The target was a serine hydrolase family protein, or possibly one domain of it, with this sequence: MKKVILVHGWDGSPQNDWFPWAAKELNKMGYDVVVPLMPNPARPEIESWLNKLSDVVGDVDEETVFIGHSIGCQAVLRFMERLEKHKKVSKIILVAPWMALDEETIKEEGEESIEISKPWIETPIDFNKVKIHADKFVALFSDDDPFVPLNQKDVFDKALSAKIMVQHGMGHFTQSDNVYDLPIILDLVSVQG

The starting design was a 63-residue minibinder: MPLTKREAARLRRLVFRALRDVPADPDDPLVPVTQPPKGRGDVPIPVRASRAGAAERVVERLS

Computed backbone of the complex, before any changes:
Amino acid sequence: MKKVILVHGWDGSPQNDWFPWAAKELNKMGYDVVVPLMPNPARPEIESWLNKLSDVVGDVDEETVFIGHSIGCQAVLRFMERLEKHKKVSKIILVAPWMALDEETIKEEGEESIEISKPWIETPIDFNKVKIHADKFVALFSDDDPFVPLNQKDVFDKALSAKIMVQHGMGHFTQSDNVYDLPIILDLVSVQG
Amino acid sequence: MPLTKREAARLRRLVFRALRDVPADPDDPLVPVTQPPKGRGDVPIPVRASRAGAAERVVERLS
């Protein structure tokens, strides 16, 4: 079964950003699209987000595609890290992934935001346990993202041999950056191999 | 004095945080919803038309 799991970011929902558009378009292409509402999105916590994914993902196979946005990328990668060793998925697409954030920008969001993001930044991911689950990783960045420094592309290139794609002027890939669709995602999901 | 790019982006994020449970129809046109900032001019926030009423109420509460 052709399935897409799409995990929104911090303060997000299935109703925000490009997610409603992506779900509609991917469904028209024959994919069963799941966009779960992650728990307490204003205060994301690693264990509660991974538990939610465990509840909603179901069985995965080589026709399953995962897409994450921002902290949702970490949720996807951490889910893969814990996945049973023999399980394989088709591909993993990371939109604005990070293991570090721009400190000045997070500070402007408030001191609580620093504390909320800290476990996500400080808890390592064993990428060797992640990379065995998919043959293809793609990481999408924007050159003007105020949250995700562009050097984060090197993290995912090194750790996952991800295909790195840098966009221009897309900000953090949110509706606040006037991003309500993201056509490149349709191509990335549908490409054979 | 107009809002800086960062201040405007923060305002938009607060609005969209408040809308996160309001359905968005991707076929709807985008319409501007404006917060009247005190002495700072309009800061248009494009939203899907089906969210416009809720967005206007959120903007009013934030003013």

All structures and outcomes described here were computed predictions, and none was measured in an experiment.

The site combined acidic target residues (Asp11, Glu108 and Glu109) with loops bearing Gln15, Phe147, Gln175, Ser176 and Tyr180. The binder's arginine-rich first helix faced the acidic residues, Phe147, Gln175 and Ser176. The loop after that helix ran past target Gln15, Pro20 and Lys24, and two binder strands met target Tyr180. Each variant was made from the running best, initially the starting design, and compared with it.

The first variant carried R13L, in the first helix, where binder Arg13 had formed a salt bridge with target Glu109 and rested against Phe147. The edit was predicted to make the binder less sticky toward the target. No reliable bound arrangement emerged. Leucine could offer hydrocarbon to an aromatic ring but no charge to a glutamate, so the lost salt bridge was a likely cause.

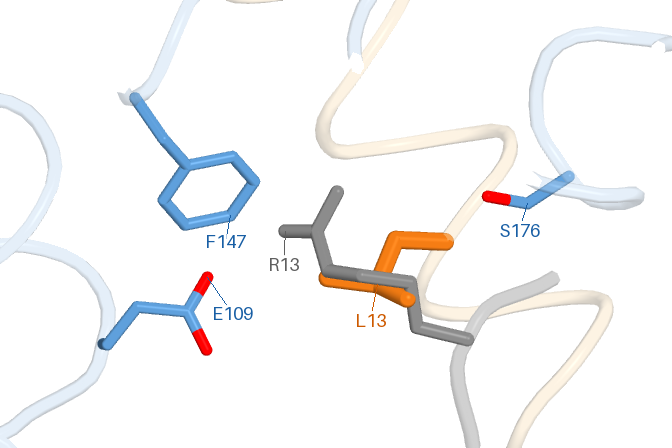
R13L is shown with the old side chain in gray, the new one in orange, and target Glu109, Phe147 and Ser176 in blue. Dashes in these pictures mark polar contacts in a single prediction; the text follows the consensus of the predictions, so the two can differ.

F16G removed a ring from the same helix, where binder Phe16 had lain against target Gln175 and Ser176. It left the modelled stability of the complex about unchanged. Gly16 made a backbone hydrogen bond to target Asn16, while binder Arg6, Arg13 and Arg51 lost contacts with target Thr105, Phe147 and Gln175, respectively. The new bond may have offset these losses, but the edit was not kept.

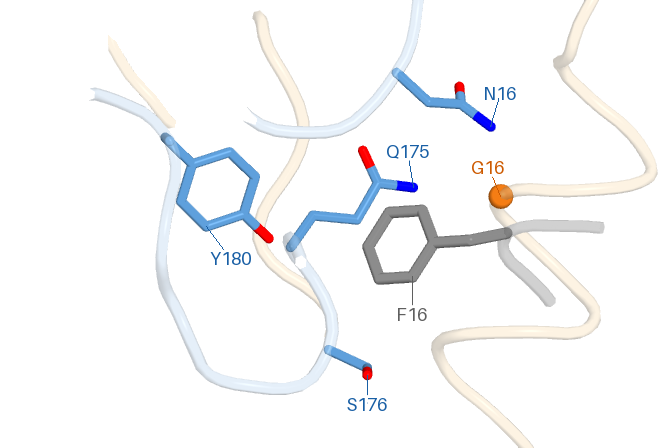
F16G is shown beside target Asn16, Gln175, Ser176 and Tyr180.

P37G replaced a binder loop proline that had no lasting contact with the target. This form was predicted to perform on a par with the running best. Glycine made no lasting contact either, which suggested that a more flexible backbone here mattered little to the interface. Pro37 stayed.

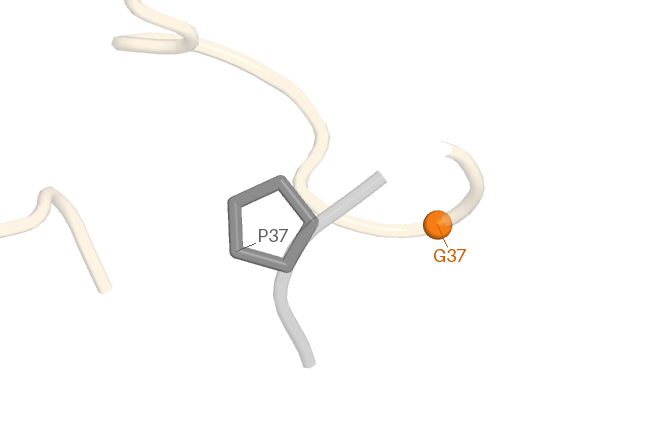
P37G is shown with the old binder laid onto the new pose and no target residue near enough to draw.

A24F enlarged a residue in the loop after the first helix, where the backbone of binder Ala24 had hydrogen-bonded to target Gln15. In the prediction, the binder became less sticky. It could not be placed on the target with confidence, perhaps because a larger side chain disturbed the fit of this loop.

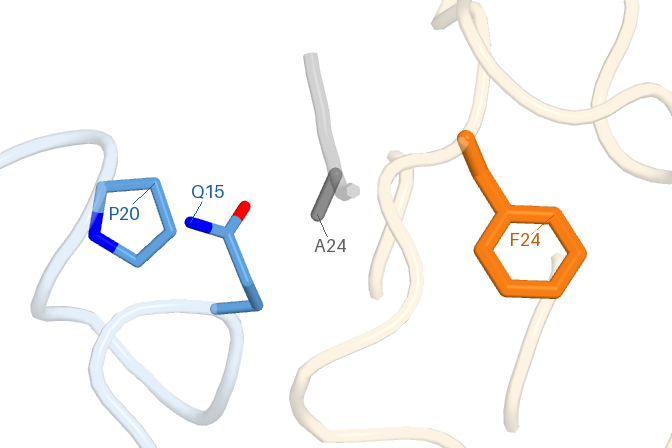
The A24F variant is laid onto the earlier design's pose, near target Gln15 and Pro20.

R13Y put an aromatic residue in place of the binder arginine that touched target Glu109 and Phe147. The computed effect was to destabilize the complex, and the binding geometry became uncertain. Tyrosine might in principle have stacked with Phe147, but like leucine it was neutral. The two results suggested that position 13 needed arginine's charge, its reach or both.

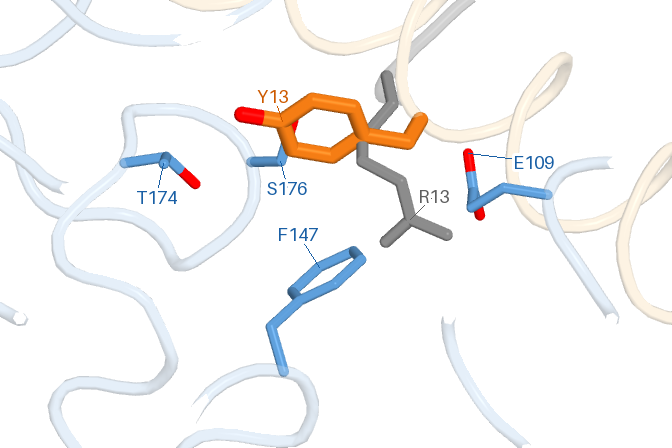
The R13Y variant is laid onto the earlier design's pose, near target Glu109, Phe147, Thr174 and Ser176.

R17K, R48Y and R51L came together. Binder Arg17, in the first helix, had formed a salt bridge with target Asp11; Arg48, in the second strand, had grazed target Tyr180; and Arg51, in the second helix, had hydrogen-bonded to target Asn16 and Gln175. This form was predicted to perform worse than the running best and had no well-defined placement. Lost charge and hydrogen bonds were plausible causes, but no single edit could be blamed.

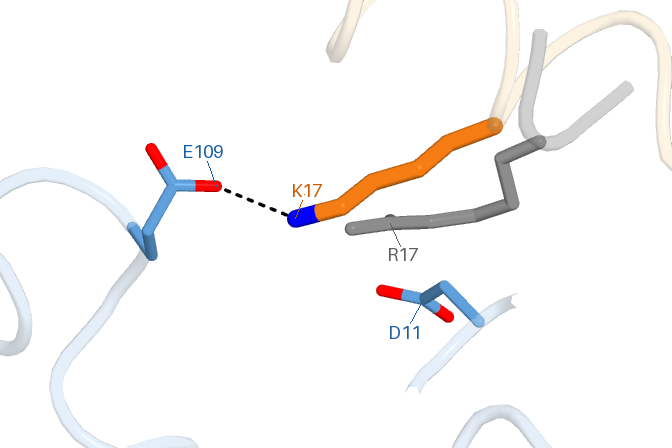
R17K is shown with target Asp11 and Glu109.

L30K introduced a charge into the first strand, where binder Leu30 had leaned on target Tyr180. The edit rendered the modelled binder less sticky, with no dependable bound position. The tyrosine ring probably favored a nonpolar neighbor over an amine that was costly to strip of water.

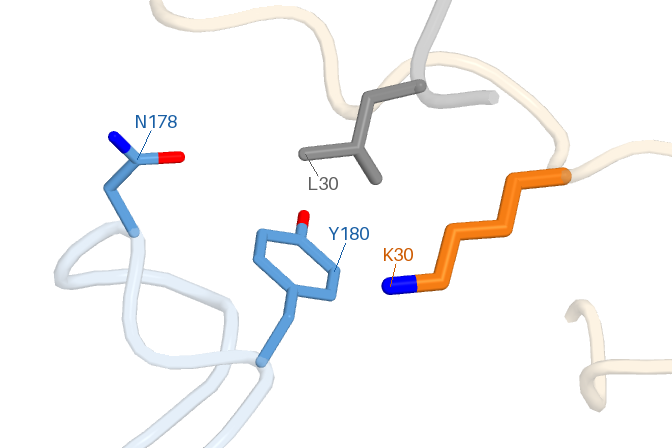
The L30K variant is laid onto the earlier design's pose, near target Asn178 and Tyr180.

Another variant combined R12M, F16D and R51L. In the first helix, binder Arg12 had hydrogen-bonded to the backbone of target Ser176, and Phe16 had covered target Gln175 and Ser176. Binder Arg51 had bonded to target Asn16 and Gln175. The edits were predicted to destabilize the complex, and no trustworthy arrangement was found. Removing two arginines and adding an aspartate may have weakened attraction to the acidic site, although their separate effects were unknown.

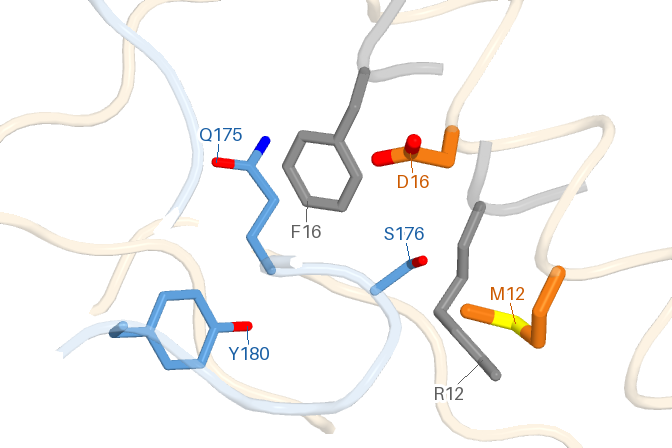
F16D and R12M are shown with target Gln175, Ser176 and Tyr180.

P46K changed the second strand, where binder Pro46 had made a backbone hydrogen bond to target Tyr180. This form was predicted to perform far better than the running best, and it took that place. Lys46 kept the backbone bond. Binder Arg10 now rested against target Glu108, while Arg17 lost its packing with target Asp11 and Arg20 lost hold of target Ser13. These shifts did not explain so large a gain. Lysine may have suited a strand better than proline, which lacks a backbone NH, and its charge may have complemented the site.

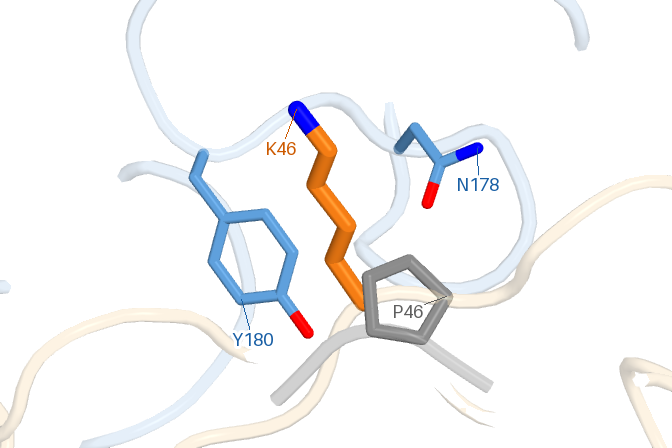
P46K is shown beside target Asn178 and Tyr180.

R20K altered the first helix, where binder Arg20 had formed a salt bridge with target Asp11. The binder was computed to be less sticky as a result. Lys20 kept the charge but made no persistent contact, suggesting that the bridge depended on arginine's longer reach and broad guanidinium group.

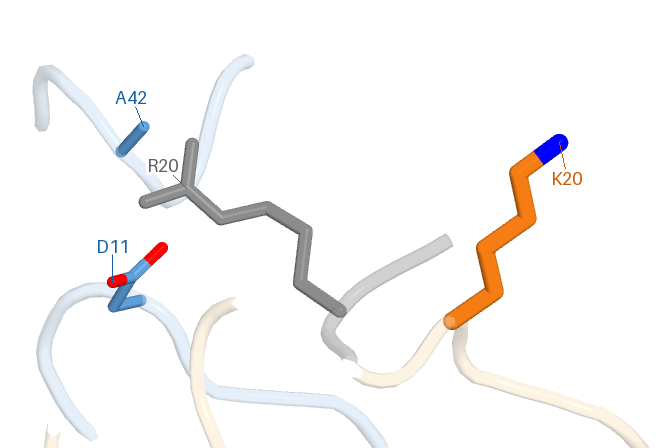
R20K is shown with target Asp11 and Ala42.

Q35Y replaced binder Gln35, a first-strand residue with no regular target contact. The edit stabilized the predicted complex and joined P46K in the running best. Tyr35 also made no regular contact, so the interface offered no explanation. Tyrosine's preference for strands may have steadied the binder's own fold.

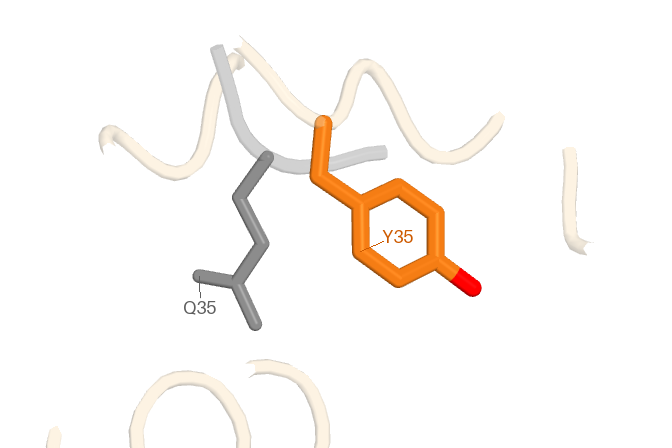
Q35Y is shown with no target residue close enough to draw.

A24N placed an amide on binder loop residue Ala24, which by then had no stable target contact. This form performed worse than the running best in the prediction. Yet Asn24 lay against target Gln15 and hydrogen-bonded to both Gln15 and Gln175, while binder Arg17 and Arg20 gained packing around target Asp11. The added contacts did not account for the decline. As with phenylalanine, a side chain larger than alanine's may have strained the loop.

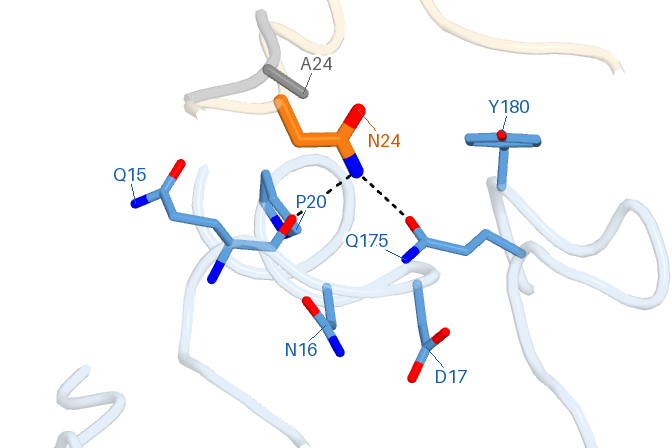
A24N is shown with the old binder laid onto the new pose, near target residues including Gln15, Asn16 and Gln175.

R17K, D27P and L30I were made together. Binder Arg17 had by then been paired with target Glu109, loop residue Asp27 had formed a salt bridge with target Lys24, and Leu30 had touched target Tyr180. The edits made the binder stickier in the prediction, and all three were carried forward. Lys17 only brushed target Asp11 and Glu109, and Pro27 had no lasting contact. Ile30 stayed against Tyr180, and binder Lys46 gained contact with target Asn178. A stiffer loop or a strand-favoring isoleucine might have outweighed the lost salt bridges, but the credit could not be divided.

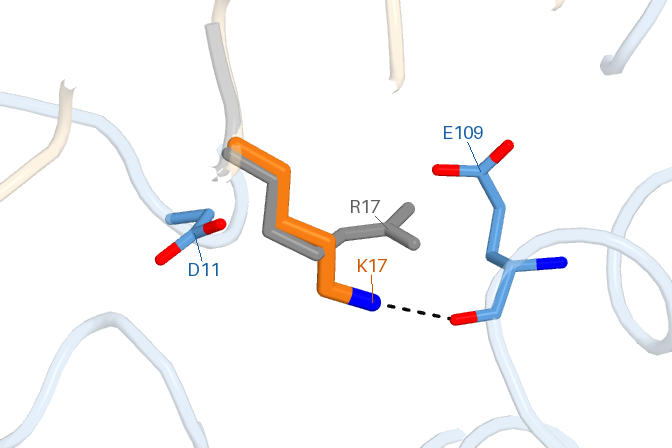
R17K is shown near target Asp11 and Glu109.

F16Q exchanged the binder ring lying over target Gln175 and Ser176 for an amide. It destabilized the modelled complex. Gln16 nevertheless kept both contacts and hydrogen-bonded to target Gln175 and Tyr180, and binder Lys46 added contacts with Asn178 and Tyr180. Since glycine had been tolerated in the starting design, the cost may have come from partly burying a polar group more than from losing the ring.

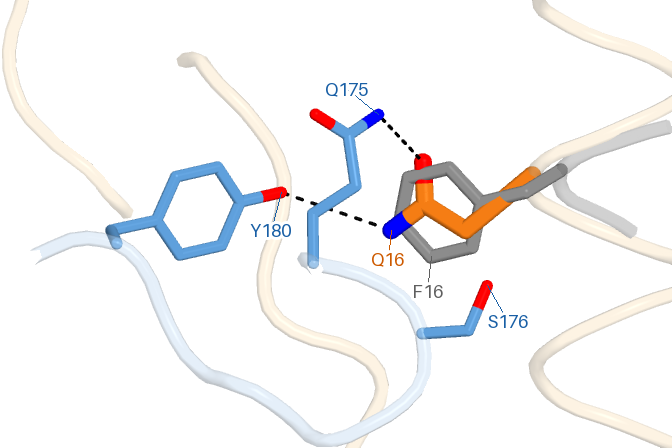
F16Q is shown with target Gln175, Ser176 and Tyr180.

R10N shortened binder Arg10, which had reached from the first helix to lie along target Glu108. This form was expected to perform worse than the running best. Asn10 scarcely reached the glutamate, and the loss of both length and positive charge was the likely reason.

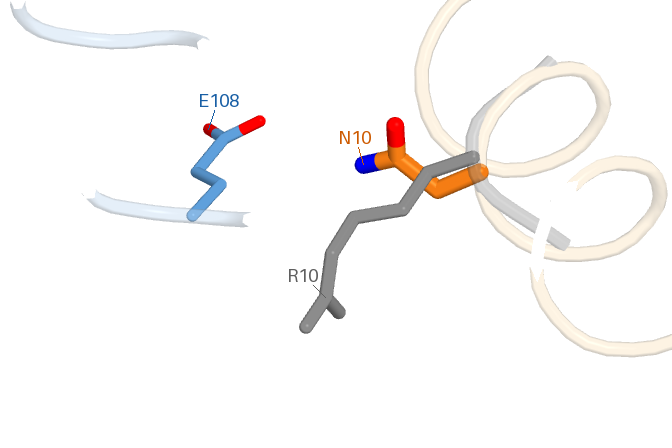
R10N is shown beside target Glu108.

R6A, F16L and I30L changed the first helix and first strand. Binder Arg6 had formed a salt bridge with target Glu108, Phe16 had covered target Gln175 and Ser176, and Ile30 had met target Tyr180. The binder was predicted to become far less sticky. It shifted on the target: Ala6 made no lasting contact, Leu16 retained only Gln175, and Leu30 still met Tyr180. Binder Pro26, Lys46 and Arg48 lost packing with target Pro20, Asn178 and Tyr180, respectively, although new bonds appeared, including a salt bridge from binder Lys5 to target Asp144. Leu30 had served in earlier designs, which made the helix edits the likelier causes, but neither was tested alone.

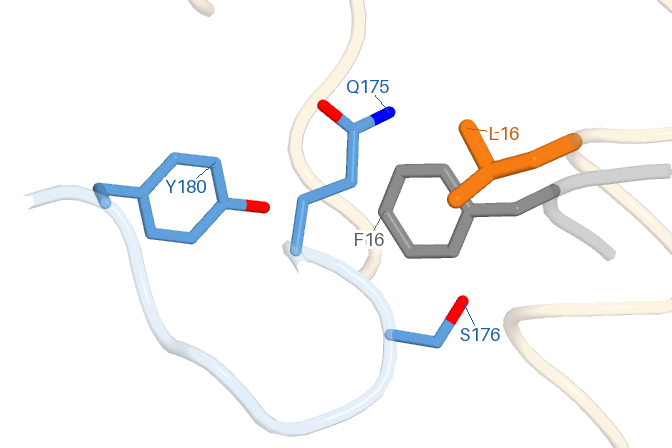
F16L is shown with target Gln175, Ser176 and Tyr180.

F16Y, R20F and K46H formed another combination. Binder Phe16 had rested on target Gln175 and Ser176, Arg20 had by then only skimmed target Asp11, and Lys46 had touched target Asn178 while its backbone bonded to Tyr180. The edits greatly destabilized the computed complex, leaving no credible placement. Lost positive charge or a poorly accommodated hydroxyl could have contributed, but the effects could not be separated.

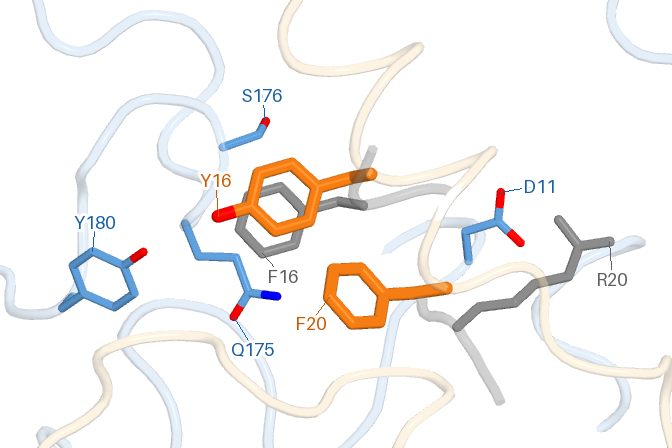
F16Y and R20F are shown with target Asp11, Gln175, Ser176 and Tyr180.

K17L replaced binder Lys17, which had made only glancing contact with target Asp11 and Glu109 from the first helix. This form was predicted to perform far worse than the running best, and its bound position was unresolved. A positive charge near these carboxylates probably mattered even without a persistent salt bridge.

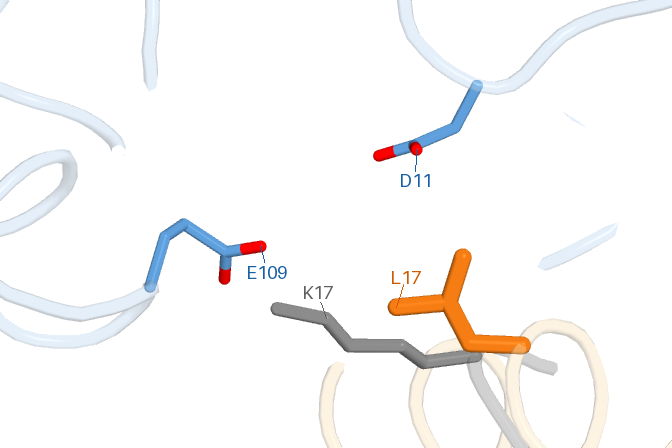
K17L is shown with target Asp11 and Glu109.

The best design overall carried R17K, D27P, L30I, Q35Y and P46K. It had a confidently modelled interface and was predicted to perform far better than the start. Its sequence was: MPLTKREAARLRRLVFKALRDVPADPPDPIVPVTYPPKGRGDVPIKVRASRAGAAERVVERLS

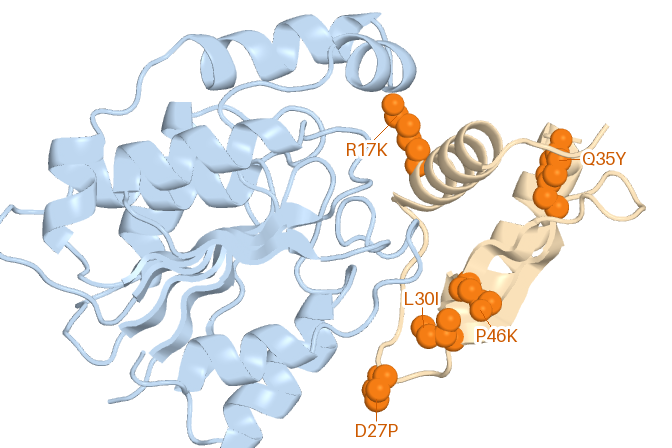
The whole final complex is shown with the target in pale blue, the binder in pale orange, and side chains that differ from the start as orange spheres.

The predictions favored a binder that presented long, positive side chains to the target's acidic residues. Binder Arg6 and Arg10 met target Glu108, and Arg13 bridged Glu108 and Glu109 while lying against Phe147. Position 17 was best kept positive, and position 20 preferred arginine to lysine. Along the target's loops, binder Arg12 and Phe16 covered Ser176, Phe16 also met Gln175, and Pro26 rested against Gln15 and Pro20, although the Phe16 ring had been dispensable in the starting design. Target Tyr180 was held by a nonpolar residue at binder position 30, by Arg48 and by the backbone of position 46, where lysine was much preferred to proline. Away from the interface, tyrosine was favored over glutamine at binder position 35.

The predictions disfavored neutral replacements at binder positions 10, 13 and 17, lysine at 30, glutamine at 16 and enlargement of Ala24. Added hydrogen bonds alone did not signal improvement, since the variants with Gln16 and Asn24 both gained them and were still predicted to bind less well.